User: What is the target?

Model: It is a B box-type domain-containing protein from the zebra mussel, Dreissena polymorpha, possibly just one domain of it.

User: Here is its sequence: MEDLLLKCDVHNNKILKMFCQDHSQLCCSDCVLLNHRQCTNLALISDSVKKVSVNRHQLSTKIKTVLTKLNKCKITQEAGIQSVDGSYAEKQQEIREMRKKLNAALDKLENTTLKDLDEIRNALKISLKKDVDNCSRLKDELHC
And the starting 66-residue minibinder: NEYEELLPIFLHLLEFFSELIIFVRRMRRRNPSEEIDDLIESAEDVYKDLKFFARIFKYKIIEEKQ

Here is the predicted structure of the unmutated complex.
């Protein structure tokens, strides 16, 4: 499974190289030529991946929604049939545990994003200080 | 590396949702309903999101080793 992550689902043996910001989709070269010809916000994955954010609330909410719908299906089955497959309860418990793990992992990712923003801010401050120092050096060199 | 910690979690979630989708599709064959169709759609949406992020994490891991 992990080995297949970098391969296109649509075009056999093609490697994902591009990201379409218009459709939020990872694309191989054939995807770009055939399915995304009119898209204007195509970039290399390496250039785009820093801008891709994980909305942890949205993903966690979608998983909770699946749990709610699974429970609703269990209730409907119980009302229409005298017995229900006990694996519903096991799947519900597994989803609760995985949502908990996912939330913890997404908190770590959010902290990394905040650190990246701090690094950008610090790099800008360093660049501005260098510009100020250069202005001071050039002023001193004028000997006036 | 945080992506090296995240990727195994997302791969496990992908396996789980793959199995869940198979299970619910089997249930739909026995007792079709709008509720089961809605559940399948929601589970497939989660699966697509998980796959997308697992791909991003894999790419970041490979990029950082180079």
């Amino acid at each position: 499974m992990e080995d297949l992550l970098l391969k296109c689902d649509v075009h056999n043996n093609k490697i994902l190289k591009m990201f379409c910001q218009d459709h939020s989709q990872l694309c191989c070269s054939d995807c770009v030529l055939l399915n995304h010809r009119q898209c204007t916000n195509l970039a290399l994955i390496s250039d785009s991946v820093k801008k891709v954010s994980v909305n942890r609330h949205q993903l966690s909410t979608k998983i909770k929604t699946v749990l709610t719908k699974l429970n609703k299906c269990k209730i409907t089955q119980e009302a229409g049939i005298q017995s229900v497959d006990g694996s519903y309860a096991e799947k519900q418990q597994e989803i609760r545990e995985m949502r908990k793990k996912l939330n913890a992992a997404l908190d770590k990712l959010e902290n990394t994003t905040l650190k990246d923003l701090d690094e950008i801010r610090n790099a800008l401050k360093i660049s501005l200080k260098k510009d100020v120092d250069n202005c001071s050096r050039l002023k001193d060199e004028l000997h006036c | 590396n945080e992506y090296e910690e995240l990727l195994p979690i997302f791969l496990h979630l992908l396996e789980f949702f793959s199995e869940l989708i198979i299970f619910v599709r089997r249930m739909r064959r026995r007792n079709p309903s709008e509720e089961i169709d809605d559940l399948i759609e929601s589970a497939e949406d989660v699966y697509k999101d998980l796959k997308f992020f697992a791909r991003i994490f894999k790419y970041k891991i490979i990029e950082e080793k180079q």
Where does it sit?

Model: Its two helices lie against a largely hydrophobic site edged with charges, formed by the target's N-terminal region and long helices. All structures and effects on binding here come from prediction, not measurement, and are presumably reasonable guesses.

User: What does Glu35Gln do in the binder's second helix?

Model: Glu35 touches target Lys72 and hydrogen-bonds to Thr76. Affinity is expected to stay about the same. Gln keeps the hydrogen bond, so the charge seems dispensable.

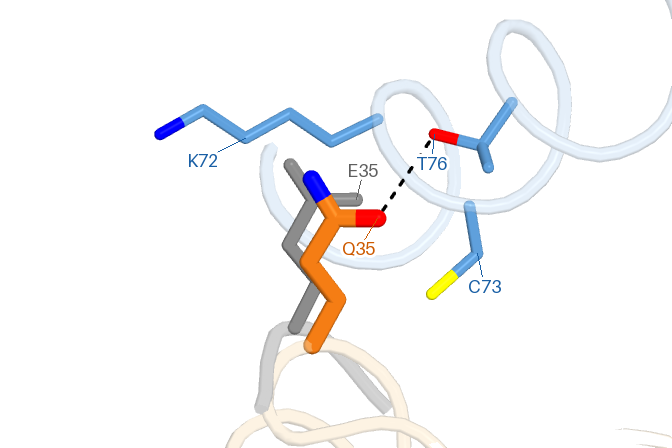
Glu35Gln near target Lys72 and Thr76, with the old side chain gray, the new orange and target residues blue. Each close-up shows one of several predicted models, with close polar atoms joined by dashes; the discussion ignores those that don't recur across predictions.

User: And Glu2Asp with Phe16Tyr, in the first helix?

Model: Glu2 touches target Thr112, while Phe16 lies against Lys91, Glu94, Ile95 and Met98. The pair is computed to be neutral. Asp2 meets target Leu109 instead, and Tyr16 keeps the ring's contacts, adding a hydrogen bond to Lys91's backbone without evident benefit.

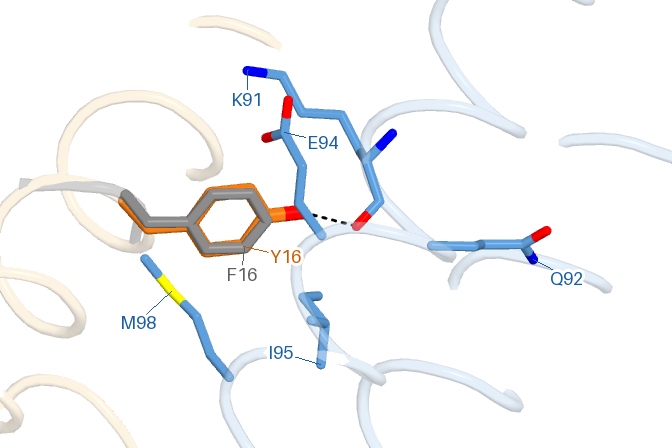
Phe16Tyr beside target Lys91, Glu94, Ile95 and Met98.

User: What about Leu11Trp?

Model: Leu11 rests on target Glu2 and Leu5. Little change is expected. Trp trades Glu2 for Met1, apparently gaining nothing from its bulk.

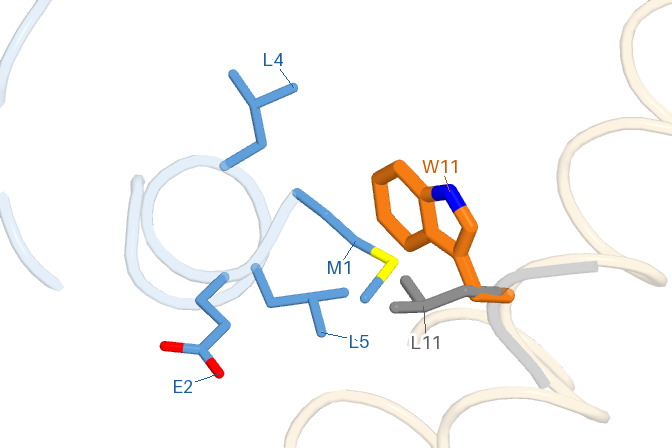
Leu11Trp with target Met1, Glu2 and Leu5.

User: Tyr59Phe plus Lys60Arg?

Model: These second-helix residues touch target Ile45 and Val49, respectively. The mutant is expected to be a stronger binder and becomes the best design so far. Phe59 adds target Leu6 and Leu16, greasy neighbors that may suit a ring without a hydroxyl. Arg60 adds Lys50 and a hydrogen bond to Val49's backbone. Either mutation could be responsible.

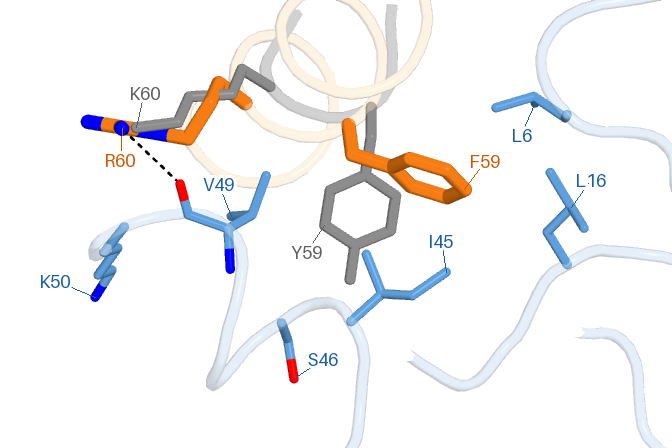
Tyr59Phe and Lys60Arg among target Leu6, Leu16, Ile45, Val49 and Lys50.

User: On that design, what do Leu14Lys, Leu50Ile and Arg55Glu do?

Model: Leu14 grazes target Met1, and Leu50 contacts Leu59. Arg55 hydrogen-bonds to the target backbone at Leu5 and Lys7, lies against Leu5, Leu16 and Leu26, and forms a salt bridge with Asp9. The combination is expected to hurt greatly. The binder shifts, and all three positions lose most or all contact. Placing an acid near target Asp9 is a plausible cause, though not isolated here.

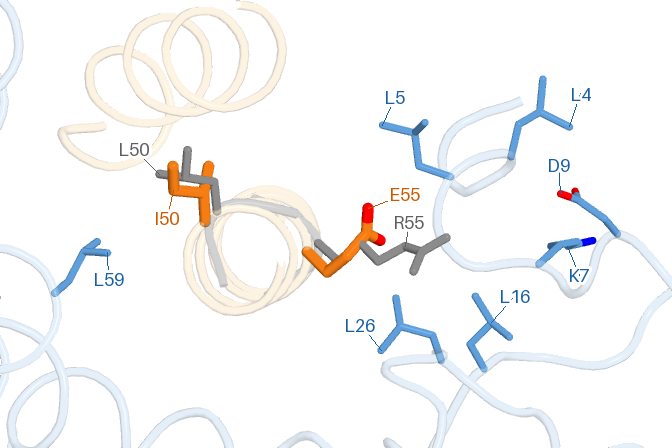
Arg55Glu and Leu50Ile with target Leu5, Asp9, Leu26 and Leu59.

User: How about Lys58Phe?

Model: Lys58 touches target Leu5 and Leu6 and pairs with Glu2. This mutation is expected to enhance affinity and is carried forward. Phe gives up the salt bridge but keeps both leucines, which probably prefer a nonpolar neighbor.

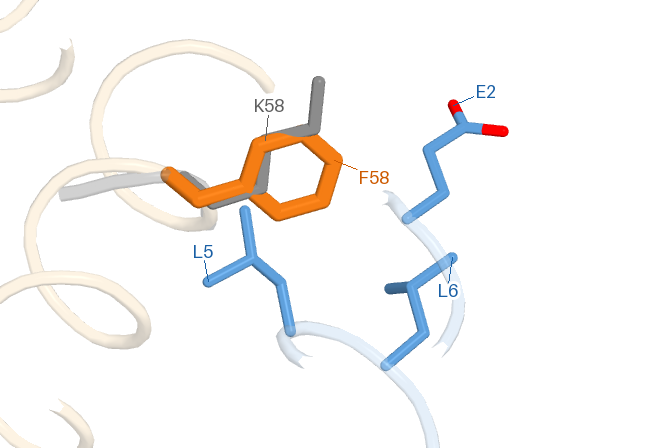
Lys58Phe beside target Glu2, Leu5 and Leu6.

User: Phe16Ile?

Model: Phe16 covers target Glu94, Ile95 and Met98. The swap is computed to be unfavorable. Ile retains only Ile95, and seems too small for the patch in this setting.

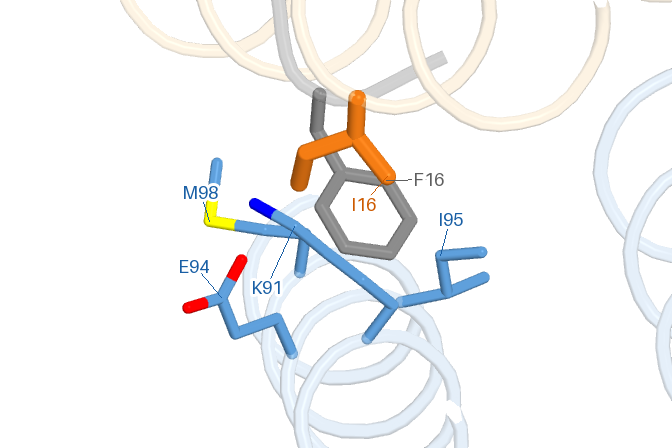
Phe16Ile near target Glu94, Ile95 and Met98.

User: What if Phe16Ile comes with Leu6Glu and Phe10Tyr?

Model: Besides Phe16's patch, this involves Leu6, on target Ala105 and Leu109, and Phe10, on Leu59 and Leu102. Together they are expected to help, and all three enter the best design so far. Glu6 forms a salt bridge with target Arg56, Tyr10 touches Leu59 and Leu109, and Ile16 moves to Lys101 and Leu102. The first helix appears to settle differently, which may explain why Ile now fits.

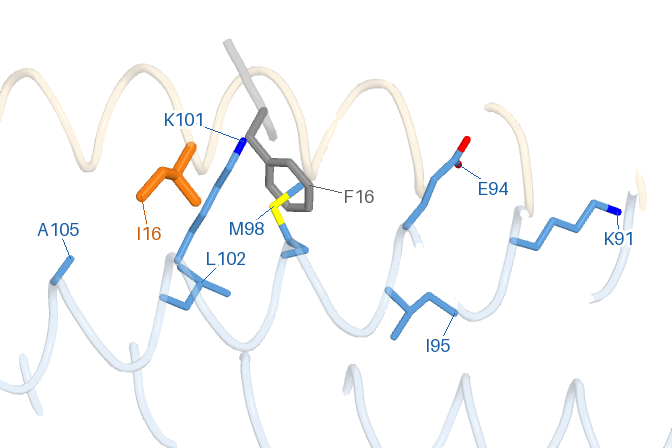
Phe16Ile with target Ile95, Met98, Lys101 and Leu102.

User: From there, Arg55Asp?

Model: Arg55 bridges to target Asp9 and now hydrogen-bonds to the backbone of Leu4, Leu5 and Lys7. A weaker binder is expected. Asp touches Leu6 and Leu26 and bonds to Leu6's backbone, which probably cannot replace arginine's network.

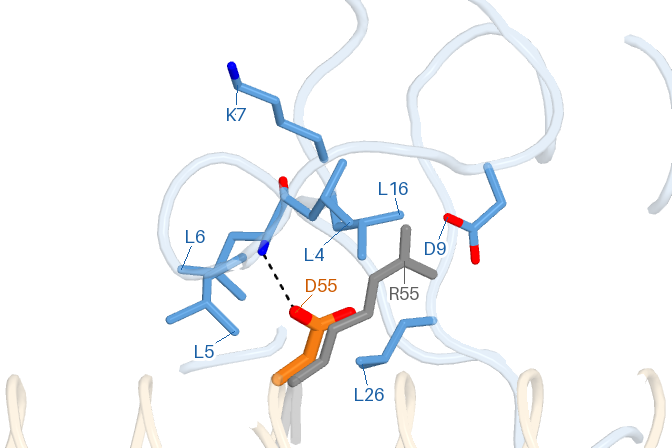
Arg55Asp near target Leu6, Asp9 and Leu26.

User: Leu13Glu?

Model: Leu13 sits against target Ile63 and Ala105. No real effect on affinity is predicted. Glu only brushes Ile63, suggesting that leucine's contacts contribute little.

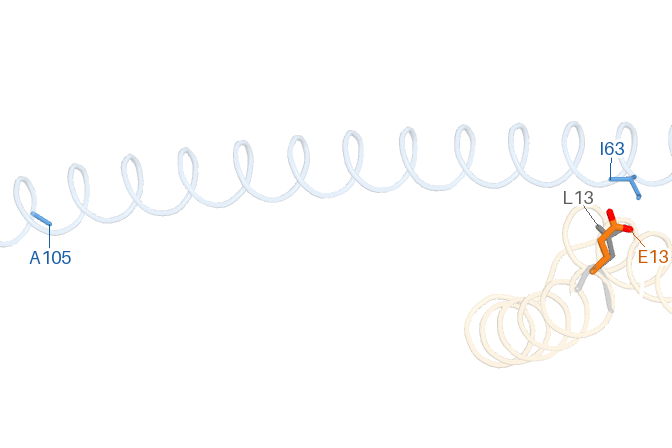
Leu13Glu with target Ile63 and Ala105.

User: What happens with Phe23Lys, Ala54Tyr and Glu63Asn?

Model: Phe23 lies on target Glu94 and Ile95, Ala54 skims Leu5, and Glu63 touches Ser46. This set is expected to reduce affinity. Lys23 keeps only Glu94, Tyr54 leans on Leu5, and Asn63 adds Val49 and a hydrogen bond to Ser46's backbone. Lost packing on Ile95 may outweigh those gains, but the effects cannot be separated.

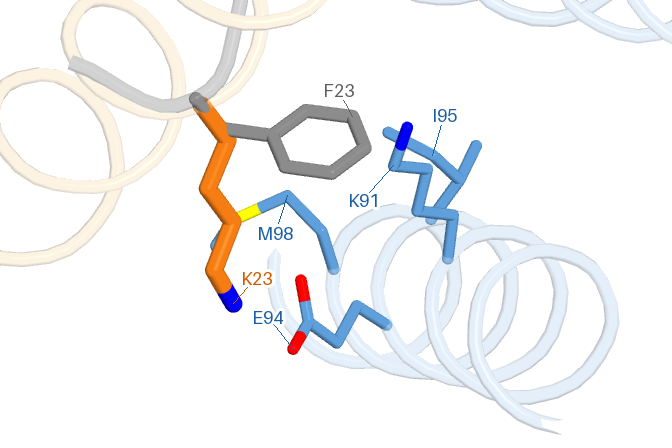
Phe23Lys beside target Glu94 and Ile95.

User: And Ile16Thr, Asn31Ser and Phe52His?

Model: Ile16 contacts target Lys101 and Leu102, the loop residue Asn31 grazes Gln77, and Phe52 nestles against Phe19, Leu26 and Val52. The mutant is computed to be about equivalent. Thr16 touches Met98 and Leu102, Ser31 has no lasting partner, and His52 makes only glancing contacts. Why that loss costs so little is unclear.

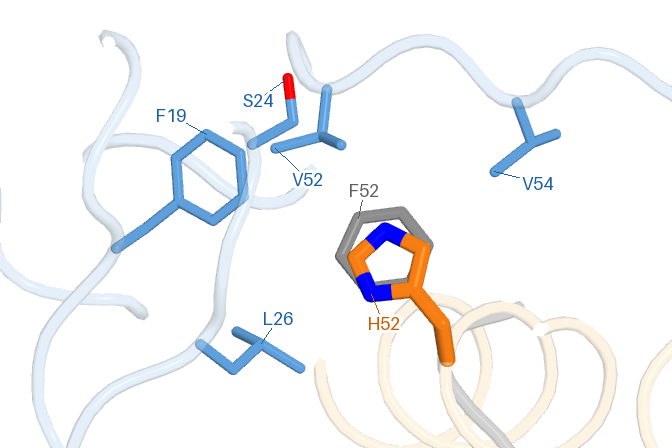
Phe52His among target Phe19, Ser24, Leu26 and Val52.

User: What about Arg55Asn?

Model: Arg55 holds target Asp9 and the nearby backbone. Replacing it is expected to hurt. Asn touches Leu5 and Leu26 and bonds to Leu6's backbone, but makes no salt bridge. Since it is neutral, repulsion alone is unlikely to explain the losses at this position.

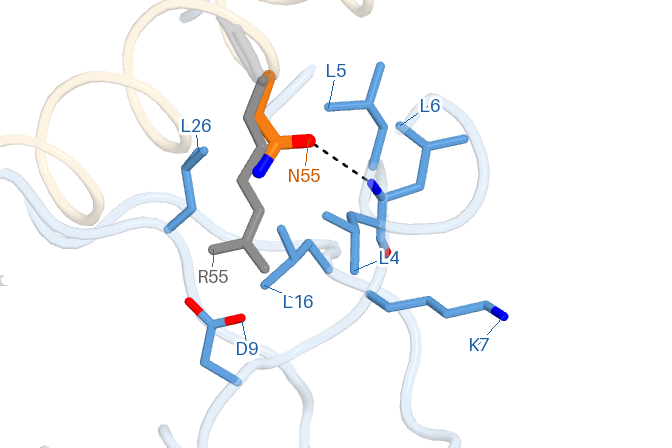
Arg55Asn near target Leu5, Leu6, Asp9 and Leu26.

User: Glu6Leu, Lys51Gln and Phe52Leu together?

Model: Glu6 pairs with target Arg56, Lys51 touches Leu4 and pairs with Asp9, and Phe52 contacts Phe19, Leu26 and Val52. A much weaker binder is expected. Leu6 merely touches Arg56, Gln51 hydrogen-bonds to Asp9, and Leu52 keeps only Leu26. The lost salt bridges and reduced packing may all contribute.

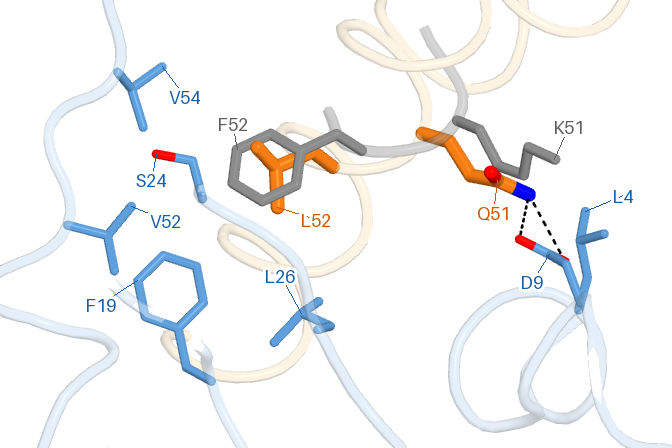
Phe52Leu and Lys51Gln with target Asp9, Phe19, Leu26 and Val52.

User: Leu13Gln with Glu15Arg?

Model: Leu13 meets target Ile63 and Ala105, while Glu15 hardly reaches Met1. These are expected to neither help nor hurt. Gln13 skims Ile63 and Arg15 finds no stable partner, so both positions seem tolerant.

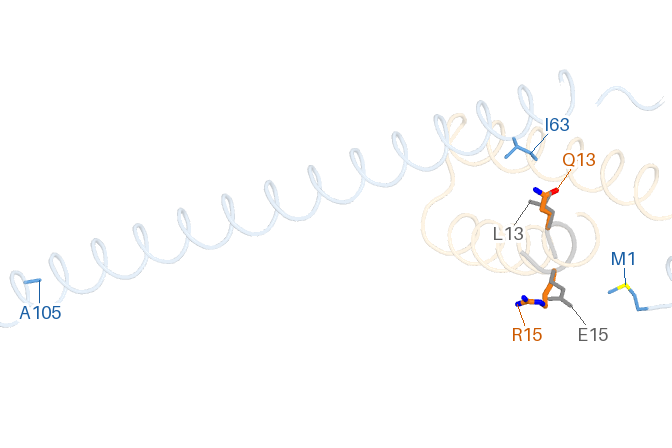
Leu13Gln and Glu15Arg near target Met1, Ile63 and Ala105.

User: How do Tyr47Ile and Arg55Met fare?

Model: Tyr47 just brushes target Leu4, and Arg55 has its network around Asp9. The pair is computed to be strongly unfavorable. Ile47 makes no consistent contact. Met55 lies against Leu5, Leu6 and Leu26 without the polar bonds, suggesting that packing alone is insufficient, though Ile47 may share the cost.

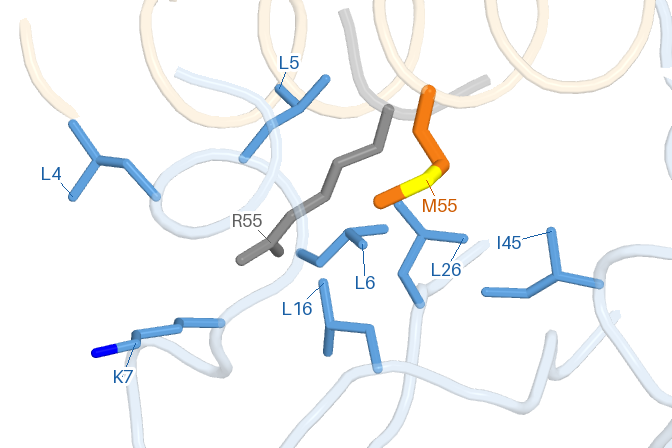
Arg55Met among target Leu5, Leu6 and Leu26.

User: And Asp38Gln with Arg55Tyr?

Model: Asp38 forms a salt bridge with target Lys69, as Arg55 does with Asp9. The mutations are expected to reduce affinity sharply. Gln38 scarcely reaches Lys69. Tyr55 touches Leu5, Leu6, Leu16, Leu26 and Ile45 and bonds to Leu16's backbone, yet this apparently cannot offset losing both charge pairs.

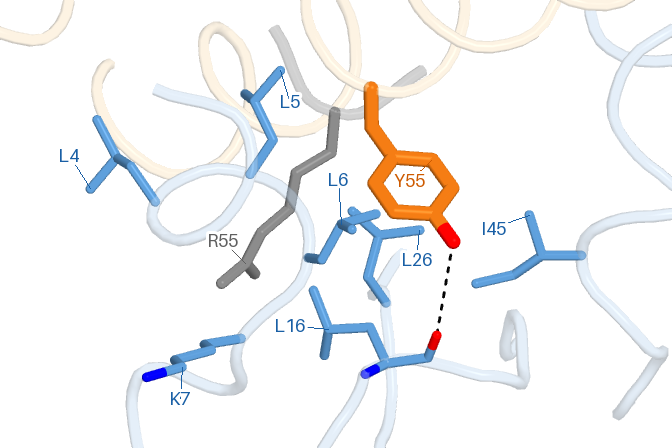
Arg55Tyr with target Leu5, Leu6, Leu16, Leu26 and Ile45.

User: Which design is best overall?

Model: The one carrying Leu6Glu, Phe10Tyr, Phe16Ile, Lys58Phe, Tyr59Phe and Lys60Arg. It is expected to be a far stronger binder than the start, and its interface is predicted with confidence.
Its sequence is: NEYEEELPIYLHLLEIFSELIIFVRRMRRRNPSEEIDDLIESAEDVYKDLKFFARIFFFRIIEEKQ

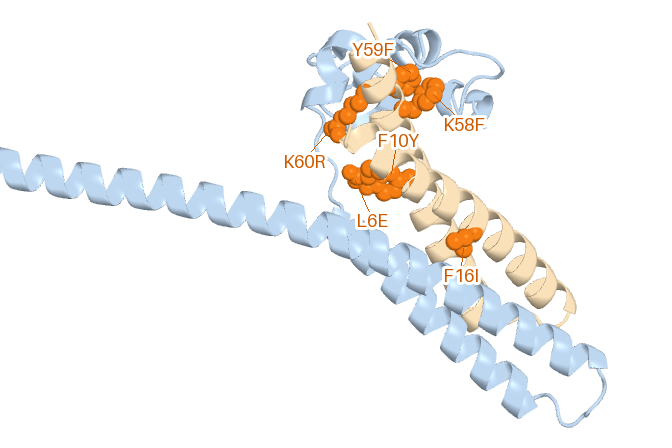
The final complex, with the target pale blue, the binder pale orange and the changed side chains as orange spheres.

User: So what does this target want from a binder?

Model: The predictions most clearly favor Arg at binder position 55, long enough to pack against the target's leucines while bonding to Asp9 and the backbone. They also favor Phe58 on target Leu5 and Leu6 and, as a pair, Phe59 in the neighboring hydrophobic patch with Arg60 at Val49's backbone.

On the first helix, they favor Glu6, Tyr10 and Ile16 as a set, with the acid facing target Arg56. Binder Lys51 and Asp38, opposite target Asp9 and Lys69, and the rings of Phe23 and Phe52 look worth keeping, although they change only in combinations and His52 is tolerated in one. Binder positions 11, 13, 15 and 35 appear forgiving.

The predictions argue against replacing Arg55, shrinking Phe16 to Ile without its partner mutations, or assuming that more contacts can make up for lost charge pairs.